# Designing an antibody Fv against a putative Se/S carrier protein-like domain

The binder covers a largely helical surface, with adjoining strands and loops, on a putative Se/S carrier protein-like domain-containing protein from Bacteroidota. The sequence shown may be just one domain of that protein.

Target: MSTYIFTFESIHHVLKAEKILLSHSISFEIIPTPQDLSTNCGMVIRFSEVDTGQIKKILKEAGLNFEVFKRQQ

Starting Fv: VH: EVKLEESGGGLVQPGGSMKLSCATSGFNVEKYAIDWVRQSPEKGLEWVAEIINRLGVQATYYAESVKGRFTISRDDSKRRVYLQMNTLRAEDTGIYYCTGLDLSDFPFTYWGQGTLVTVSA VL: DVVMTQTPLSLPVSLGNQASISCRSSQSLLDLDGDTYFHWYLQKPGQSPKLLIYKVSNRFSGVPDRFSGSGSGTDFTLKISRVEAEDLGVYFCSQGLTFSDTFGSGTKLEIK

HC and LC mark the binder's heavy and light chains, each numbered sequentially rather than by an antibody scheme. All structures here are predicted, and every outcome is computed from them, not measured.

At the start, HC CDR-H2 lies against target I11, H12, L15, E18, I30 and M43. CDR-H3 and the LC loops meet target H12, H13, L15, K16, K19 and A62. Each variant is built on and compared with the template, the best design up to that point.

## 1. HC 52, LC 33 and LC 97

This variant combines I to M at HC position 52, D to E at LC position 33 and L to V at LC position 97, and is predicted to bind more loosely than the template. HC I52 packs against target I11, while neither LC residue has a steady contact. The variant has no reliable pose, so its contacts cannot explain the loss. The template stays.

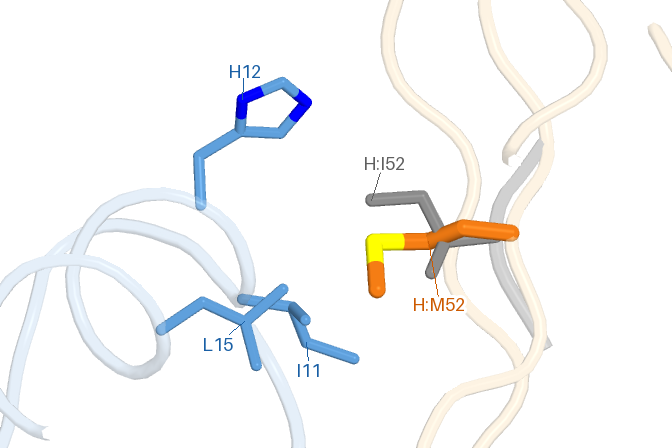
I to M at HC position 52, overlaid on the template's pose, with the old side chain gray, the new one orange and target I11, H12 and L15 blue. In every panel, a dashed line is a polar contact in that particular model; some don't hold up in repeat predictions, and the text doesn't count them.

## 2. HC 104 and HC 105

With S to G at HC position 104 and D to H at HC position 105, predicted affinity falls. In the template, the HC S104 backbone hydrogen-bonds to target K19, and HC D105 forms a salt bridge with the same lysine. Removing the acid or loosening CDR-H3 with glycine could each hurt, but no dependable pose emerges. Neither substitution is kept.

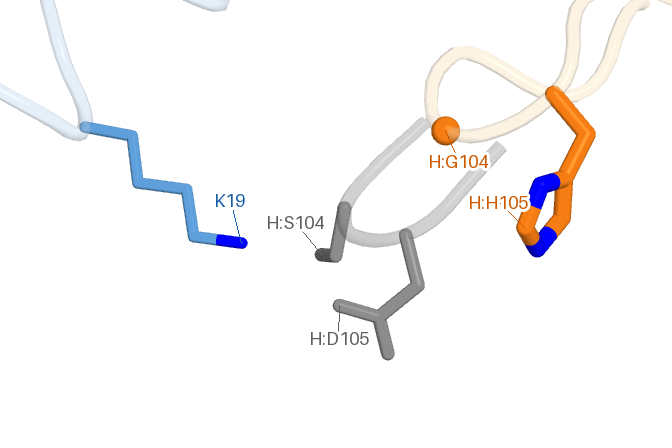
S to G at HC position 104 and D to H at HC position 105, with target K19.

## 3. HC 106, LC 33 and LC 97

Carrying F to R at HC position 106, D to L at LC position 33 and L to Q at LC position 97, the modelled complex appears more stable. HC R106 hydrogen-bonds to target H12, where phenylalanine only packed. LC L33 rests on target K19 and I20, whereas the aspartate had no steady partner, and leucine plausibly suits both the isoleucine and the lysine's hydrocarbon stem. LC L32 also gains target E61, while LC 97 still makes no steady contact. The credit cannot be divided, and all three substitutions enter the template.

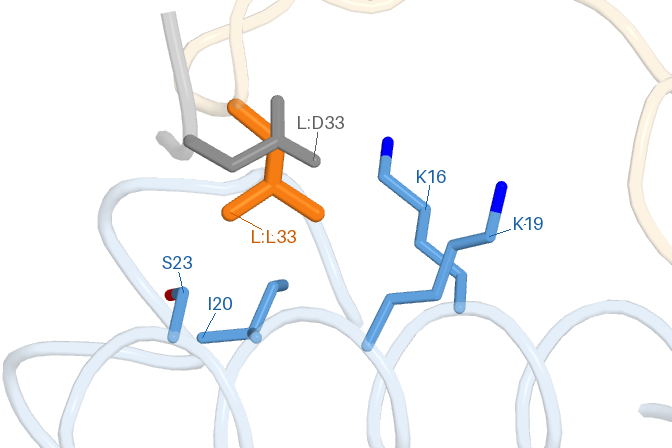
D to L at LC position 33, with target K16, K19, I20 and S23.

## 4. HC 55, HC 106 and LC 32

Next come L to A at HC position 55, R to E at HC position 106 and L to V at LC position 32, and predicted affinity worsens. In the template, HC L55 covers target I30 and M43, HC R106 bonds to target H12, and LC L32 touches target E61 and A62. Lost hydrophobic cover or the charge reversal could be responsible, though the variant's pose is too uncertain to tell. The template is unchanged.

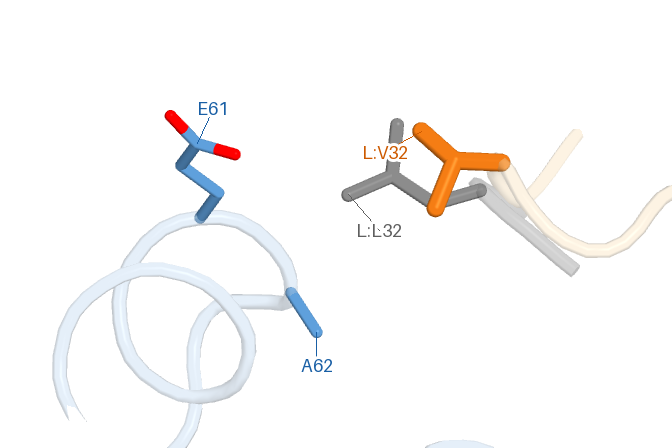
L to V at LC position 32, overlaid on the template's pose, with target E61 and A62.

## 5. LC 32

On its own, L to V at LC position 32 is predicted to bind more tightly. The valine keeps target A62 and trades target E61 for I20, a better chemical match for a nonpolar side chain. LC K55 also no longer sits close to the like charge of target K19. This substitution joins the template, and the result suggests that the HC changes caused the loss in variant 4.

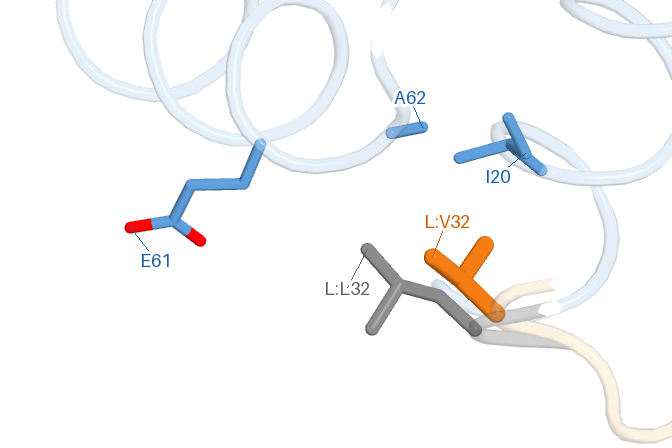
L to V at LC position 32, with target I20, E61 and A62.

## 6. LC 33

With L to A at LC position 33, predicted affinity stays about where it was. Alanine gives up the packing on target K19 and only grazes target I20, but LC D31 gains a salt bridge to target K16. Either that compensates or the leucine's packing is worth little. The template keeps leucine.

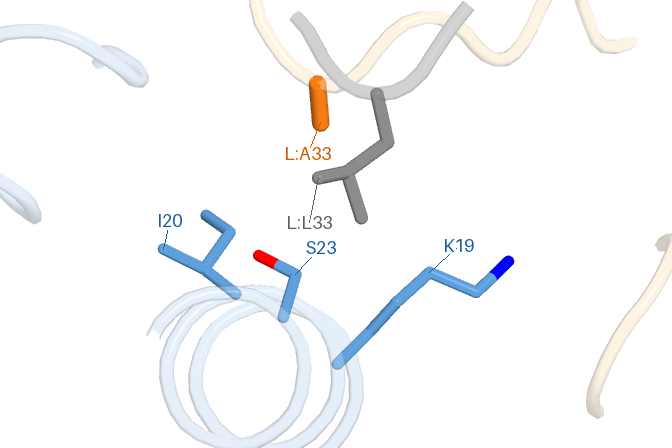
L to A at LC position 33, with target K19, I20 and S23.

## 7. LC 36 and LC 56

Carrying T to N at LC position 36 and V to A at LC position 56, the complex is predicted to be more stable. Neither position has a steady target contact before or after, and elsewhere LC F99 stops packing on target K16. The contacts do not explain the gain, which may come indirectly from how the loops sit. Both substitutions are carried forward.

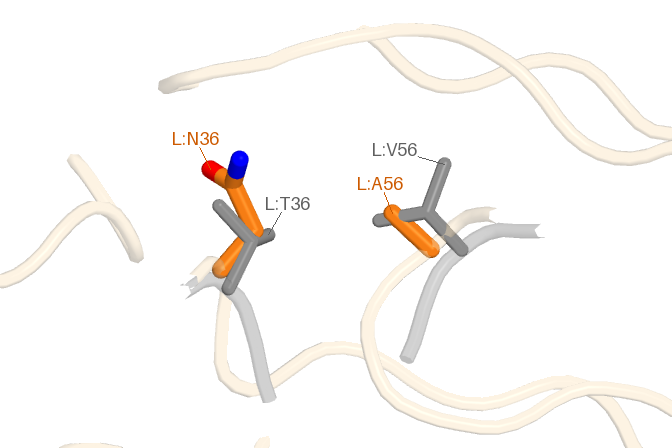
T to N at LC position 36 and V to A at LC position 56, with no target residue near enough to draw.

## 8. LC 37

For Y to R at LC position 37, computed affinity is far worse. The template's tyrosine hydrogen-bonds to target K19. Arginine removes that acceptor and would bring a positive charge near the lysine, a likely cause, although no trustworthy pose is available to check it. Tyrosine stays.

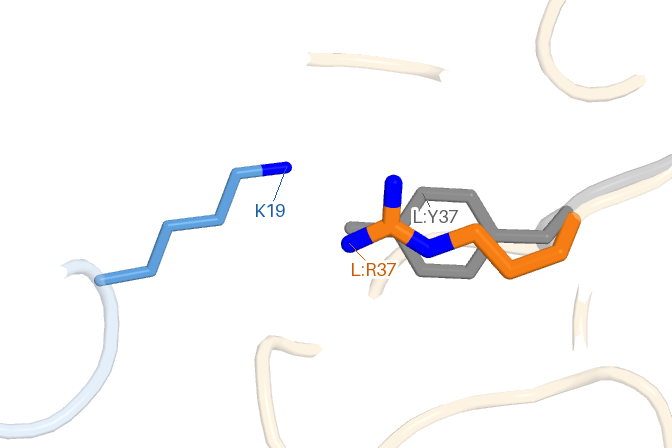
Y to R at LC position 37, overlaid on the template's pose, with target K19.

## 9. HC 103 and LC 33

The pair L to N at HC position 103 and L to R at LC position 33 is predicted to bind far more loosely. In the template, HC L103 packs on target L15 and LC L33 on target K19 and I20. Asparagine is a poor partner for leucine, and arginine may be repelled by the lysine. The variant finds no reliable pose, neither change is isolated, and both are dropped.

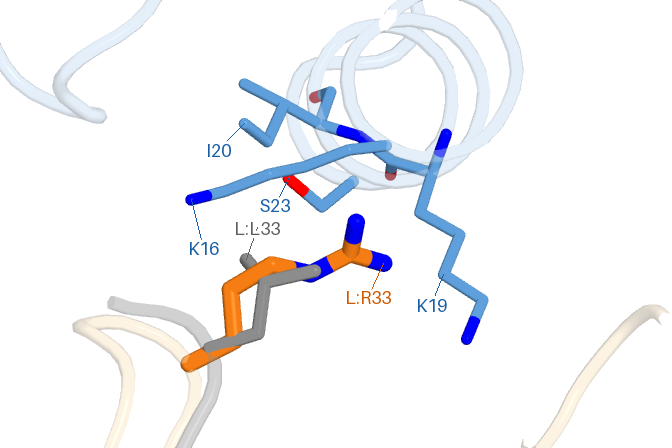
L to R at LC position 33, overlaid on the template's pose, with target K16, K19, I20 and S23.

## 10. HC 52

With I to Y at HC position 52, predicted affinity drops. Isoleucine packs on target I11 and H12. Tyrosine keeps I11 and loses H12, reaching instead to target C41 and M43 and hydrogen-bonding to the C41 backbone.

Its neighbours shift too. HC A59 moves from target I11 to C41, HC Y61 gains packing on target I11 and a bond to the target N40 backbone, and HC R54 leaves target L15. The ring seems to draw CDR-H2 toward the target's loop at the expense of the helix. Isoleucine is retained.

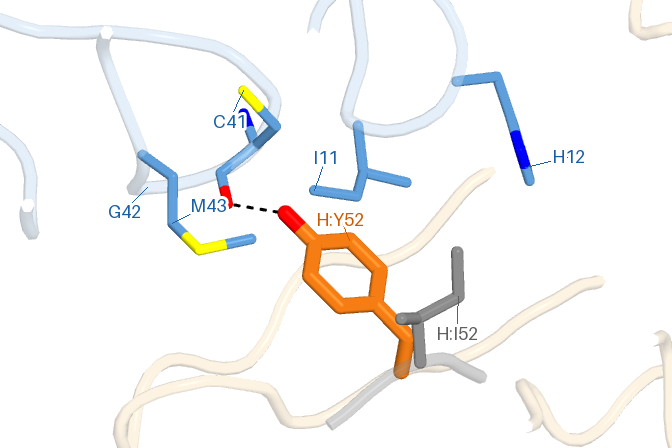
I to Y at HC position 52, with target I11, H12, C41, G42 and M43.

## 11. HC 105

Carrying D to L at HC position 105, the modelled complex appears far less stable. The aspartate only brushes target K19 in this template, and the variant has no dependable pose, so direct contacts do not account for so large a loss. The acid may shape CDR-H3 or offset nearby positive charge, either of which would also fit variant 2. The template keeps it.

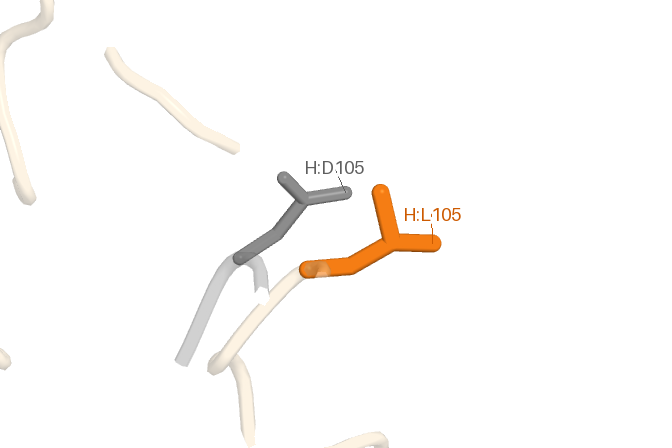
D to L at HC position 105, overlaid on the template's pose, with no target residue within drawing range.

## 12. HC 52, HC 104 and LC 99

This variant has I to Y at HC position 52, S to Y at HC position 104 and F to Y at LC position 99, and its predicted affinity is much worse. The pose shifts. HC Y52 again loses target H12 and bonds to the target C41 backbone. HC Y104 exchanges the backbone bond to target K19 for packing on L15 and E18 and a hydrogen bond to E18. LC Y99 leaves target H12 and H13 for S10.

HC A59 and Y61 gain target C41, and HC R106 packs on target H12. However, HC E50 loses its bond to that histidine, and HC R54 loses both target L15 and its salt bridge to target E18. The added bulk apparently displaces more useful contacts than it creates. Nothing is kept.

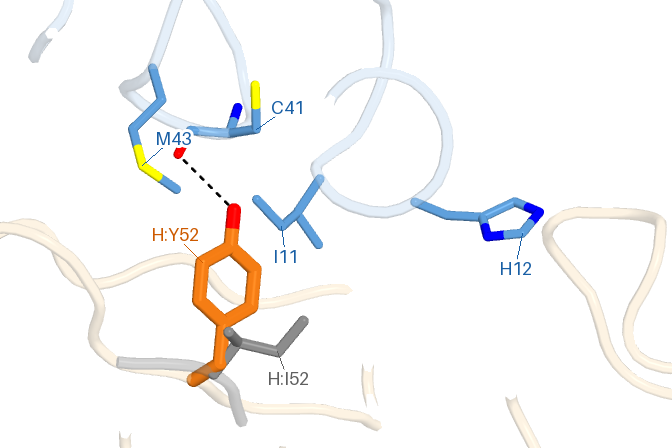
I to Y at HC position 52, with target I11, H12, C41 and M43.

## 13. HC 52, LC 32 and LC 33

Together, I to V at HC position 52, V to I at LC position 32 and L to A at LC position 33 are predicted to loosen binding. HC V52 holds target I11 but no longer reaches H12. LC I32 keeps target A62 and swaps I20 for E61, as leucine did, and LC A33 has no steady contact. Target I20 thus loses both LC partners, which may explain why this fares worse than the alanine alone, though HC V52 could also contribute. The template stands.

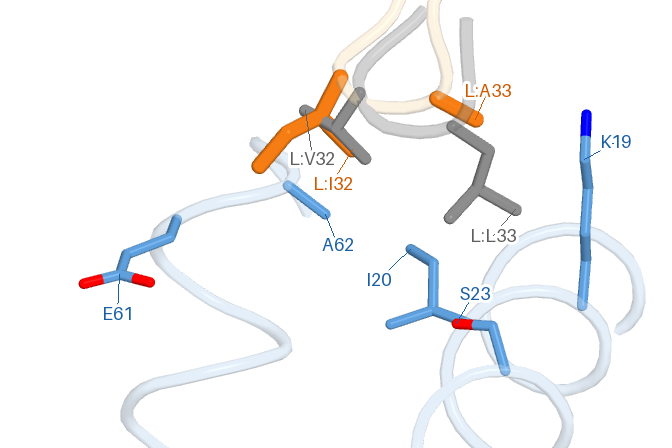
V to I at LC position 32 and L to A at LC position 33, with target K19, I20, S23, E61 and A62.

## 14. HC 104

With S to Q at HC position 104, predicted affinity is essentially unchanged. The backbone bond to target K19 disappears, and glutamine finds no steady partner. LC D31 and D35 form salt bridges to that lysine instead, and LC L33 gains target S23. The lysine seems able to change partners at little cost. Serine remains in the template.

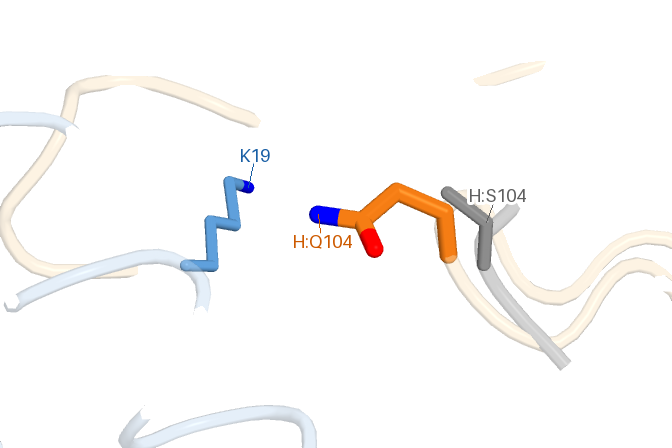
S to Q at HC position 104, with target K19.

## 15. HC 104, LC 33 and LC 99

Carrying S to G at HC position 104, L to M at LC position 33 and F to M at LC position 99, the modelled complex appears less stable. HC G104 preserves the backbone bond to target K19. LC M33 keeps target I20 and trades K19 for S23. LC M99 retains target H12 and H13 and adds S10, while HC E50 gains packing on target H12. These contacts do not explain the loss, though all three new residues are more flexible and may cost more to hold in place. None is adopted.

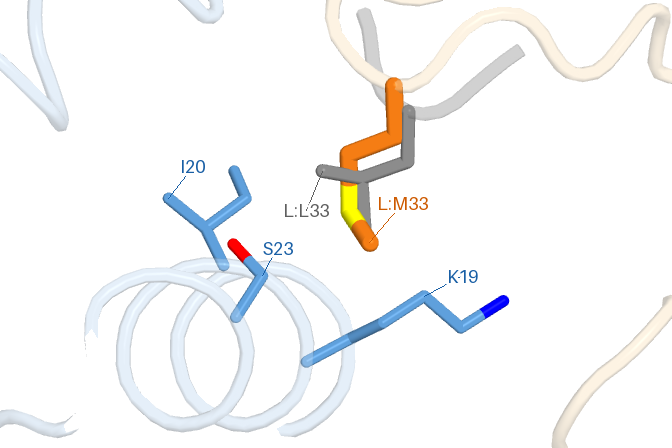
L to M at LC position 33, with target K19, I20 and S23.

## The resulting design

The best design is variant 7. It carries F to R at HC position 106 and, on the LC, L to V at position 32, D to L at 33, T to N at 36, V to A at 56 and L to Q at 97. It is predicted to bind far better than the start, with moderate confidence in the modelled interface.

Final Fv: VH: EVKLEESGGGLVQPGGSMKLSCATSGFNVEKYAIDWVRQSPEKGLEWVAEIINRLGVQATYYAESVKGRFTISRDDSKRRVYLQMNTLRAEDTGIYYCTGLDLSDRPFTYWGQGTLVTVSA VL: DVVMTQTPLSLPVSLGNQASISCRSSQSLLDVLGDNYFHWYLQKPGQSPKLLIYKASNRFSGVPDRFSGSGSGTDFTLKISRVEAEDLGVYFCSQGQTFSDTFGSGTKLEIK

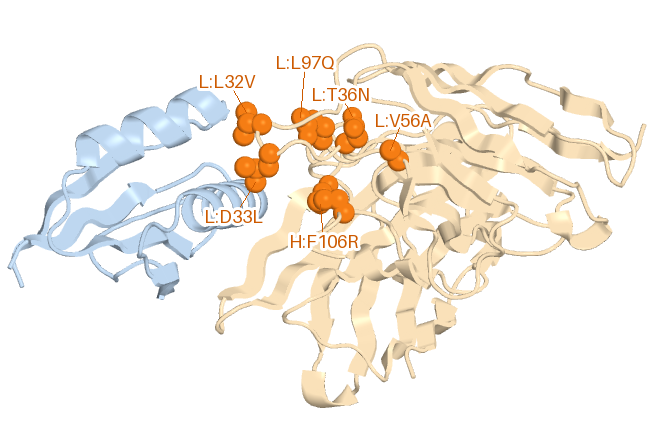
The whole final complex, with the target pale blue, the binder pale orange and side chains that differ from the start as orange spheres.

## What this target wants from a binder

The predictions favor close coverage of the target helix from I11 to I20. Target H12 sits between the hydrogen-bonding HC E50 and R106 and the nonpolar HC I52 and LC F99. Isoleucine is preferred at HC 52, where it spans target I11 and H12. Every variant with another residue there does worse, although only tyrosine is tested alone.

The best model also places hydrophobic HC L103 on target L15, HC L55 and V57 on the strands around target M43, and positive HC R54 against target E18. None of these is probed individually.

Near target K19, the predictions favor tyrosine at LC 37 and aspartate at HC 105, while HC 104 accepts serine or glutamine. Target I20 is best met by a compact valine at LC 32, with leucine or alanine beside it at LC 33.

The predictions argue against new positive charge near target K19, against replacing HC D105, and against bulky rings that gain peripheral contacts while giving up those on the helix.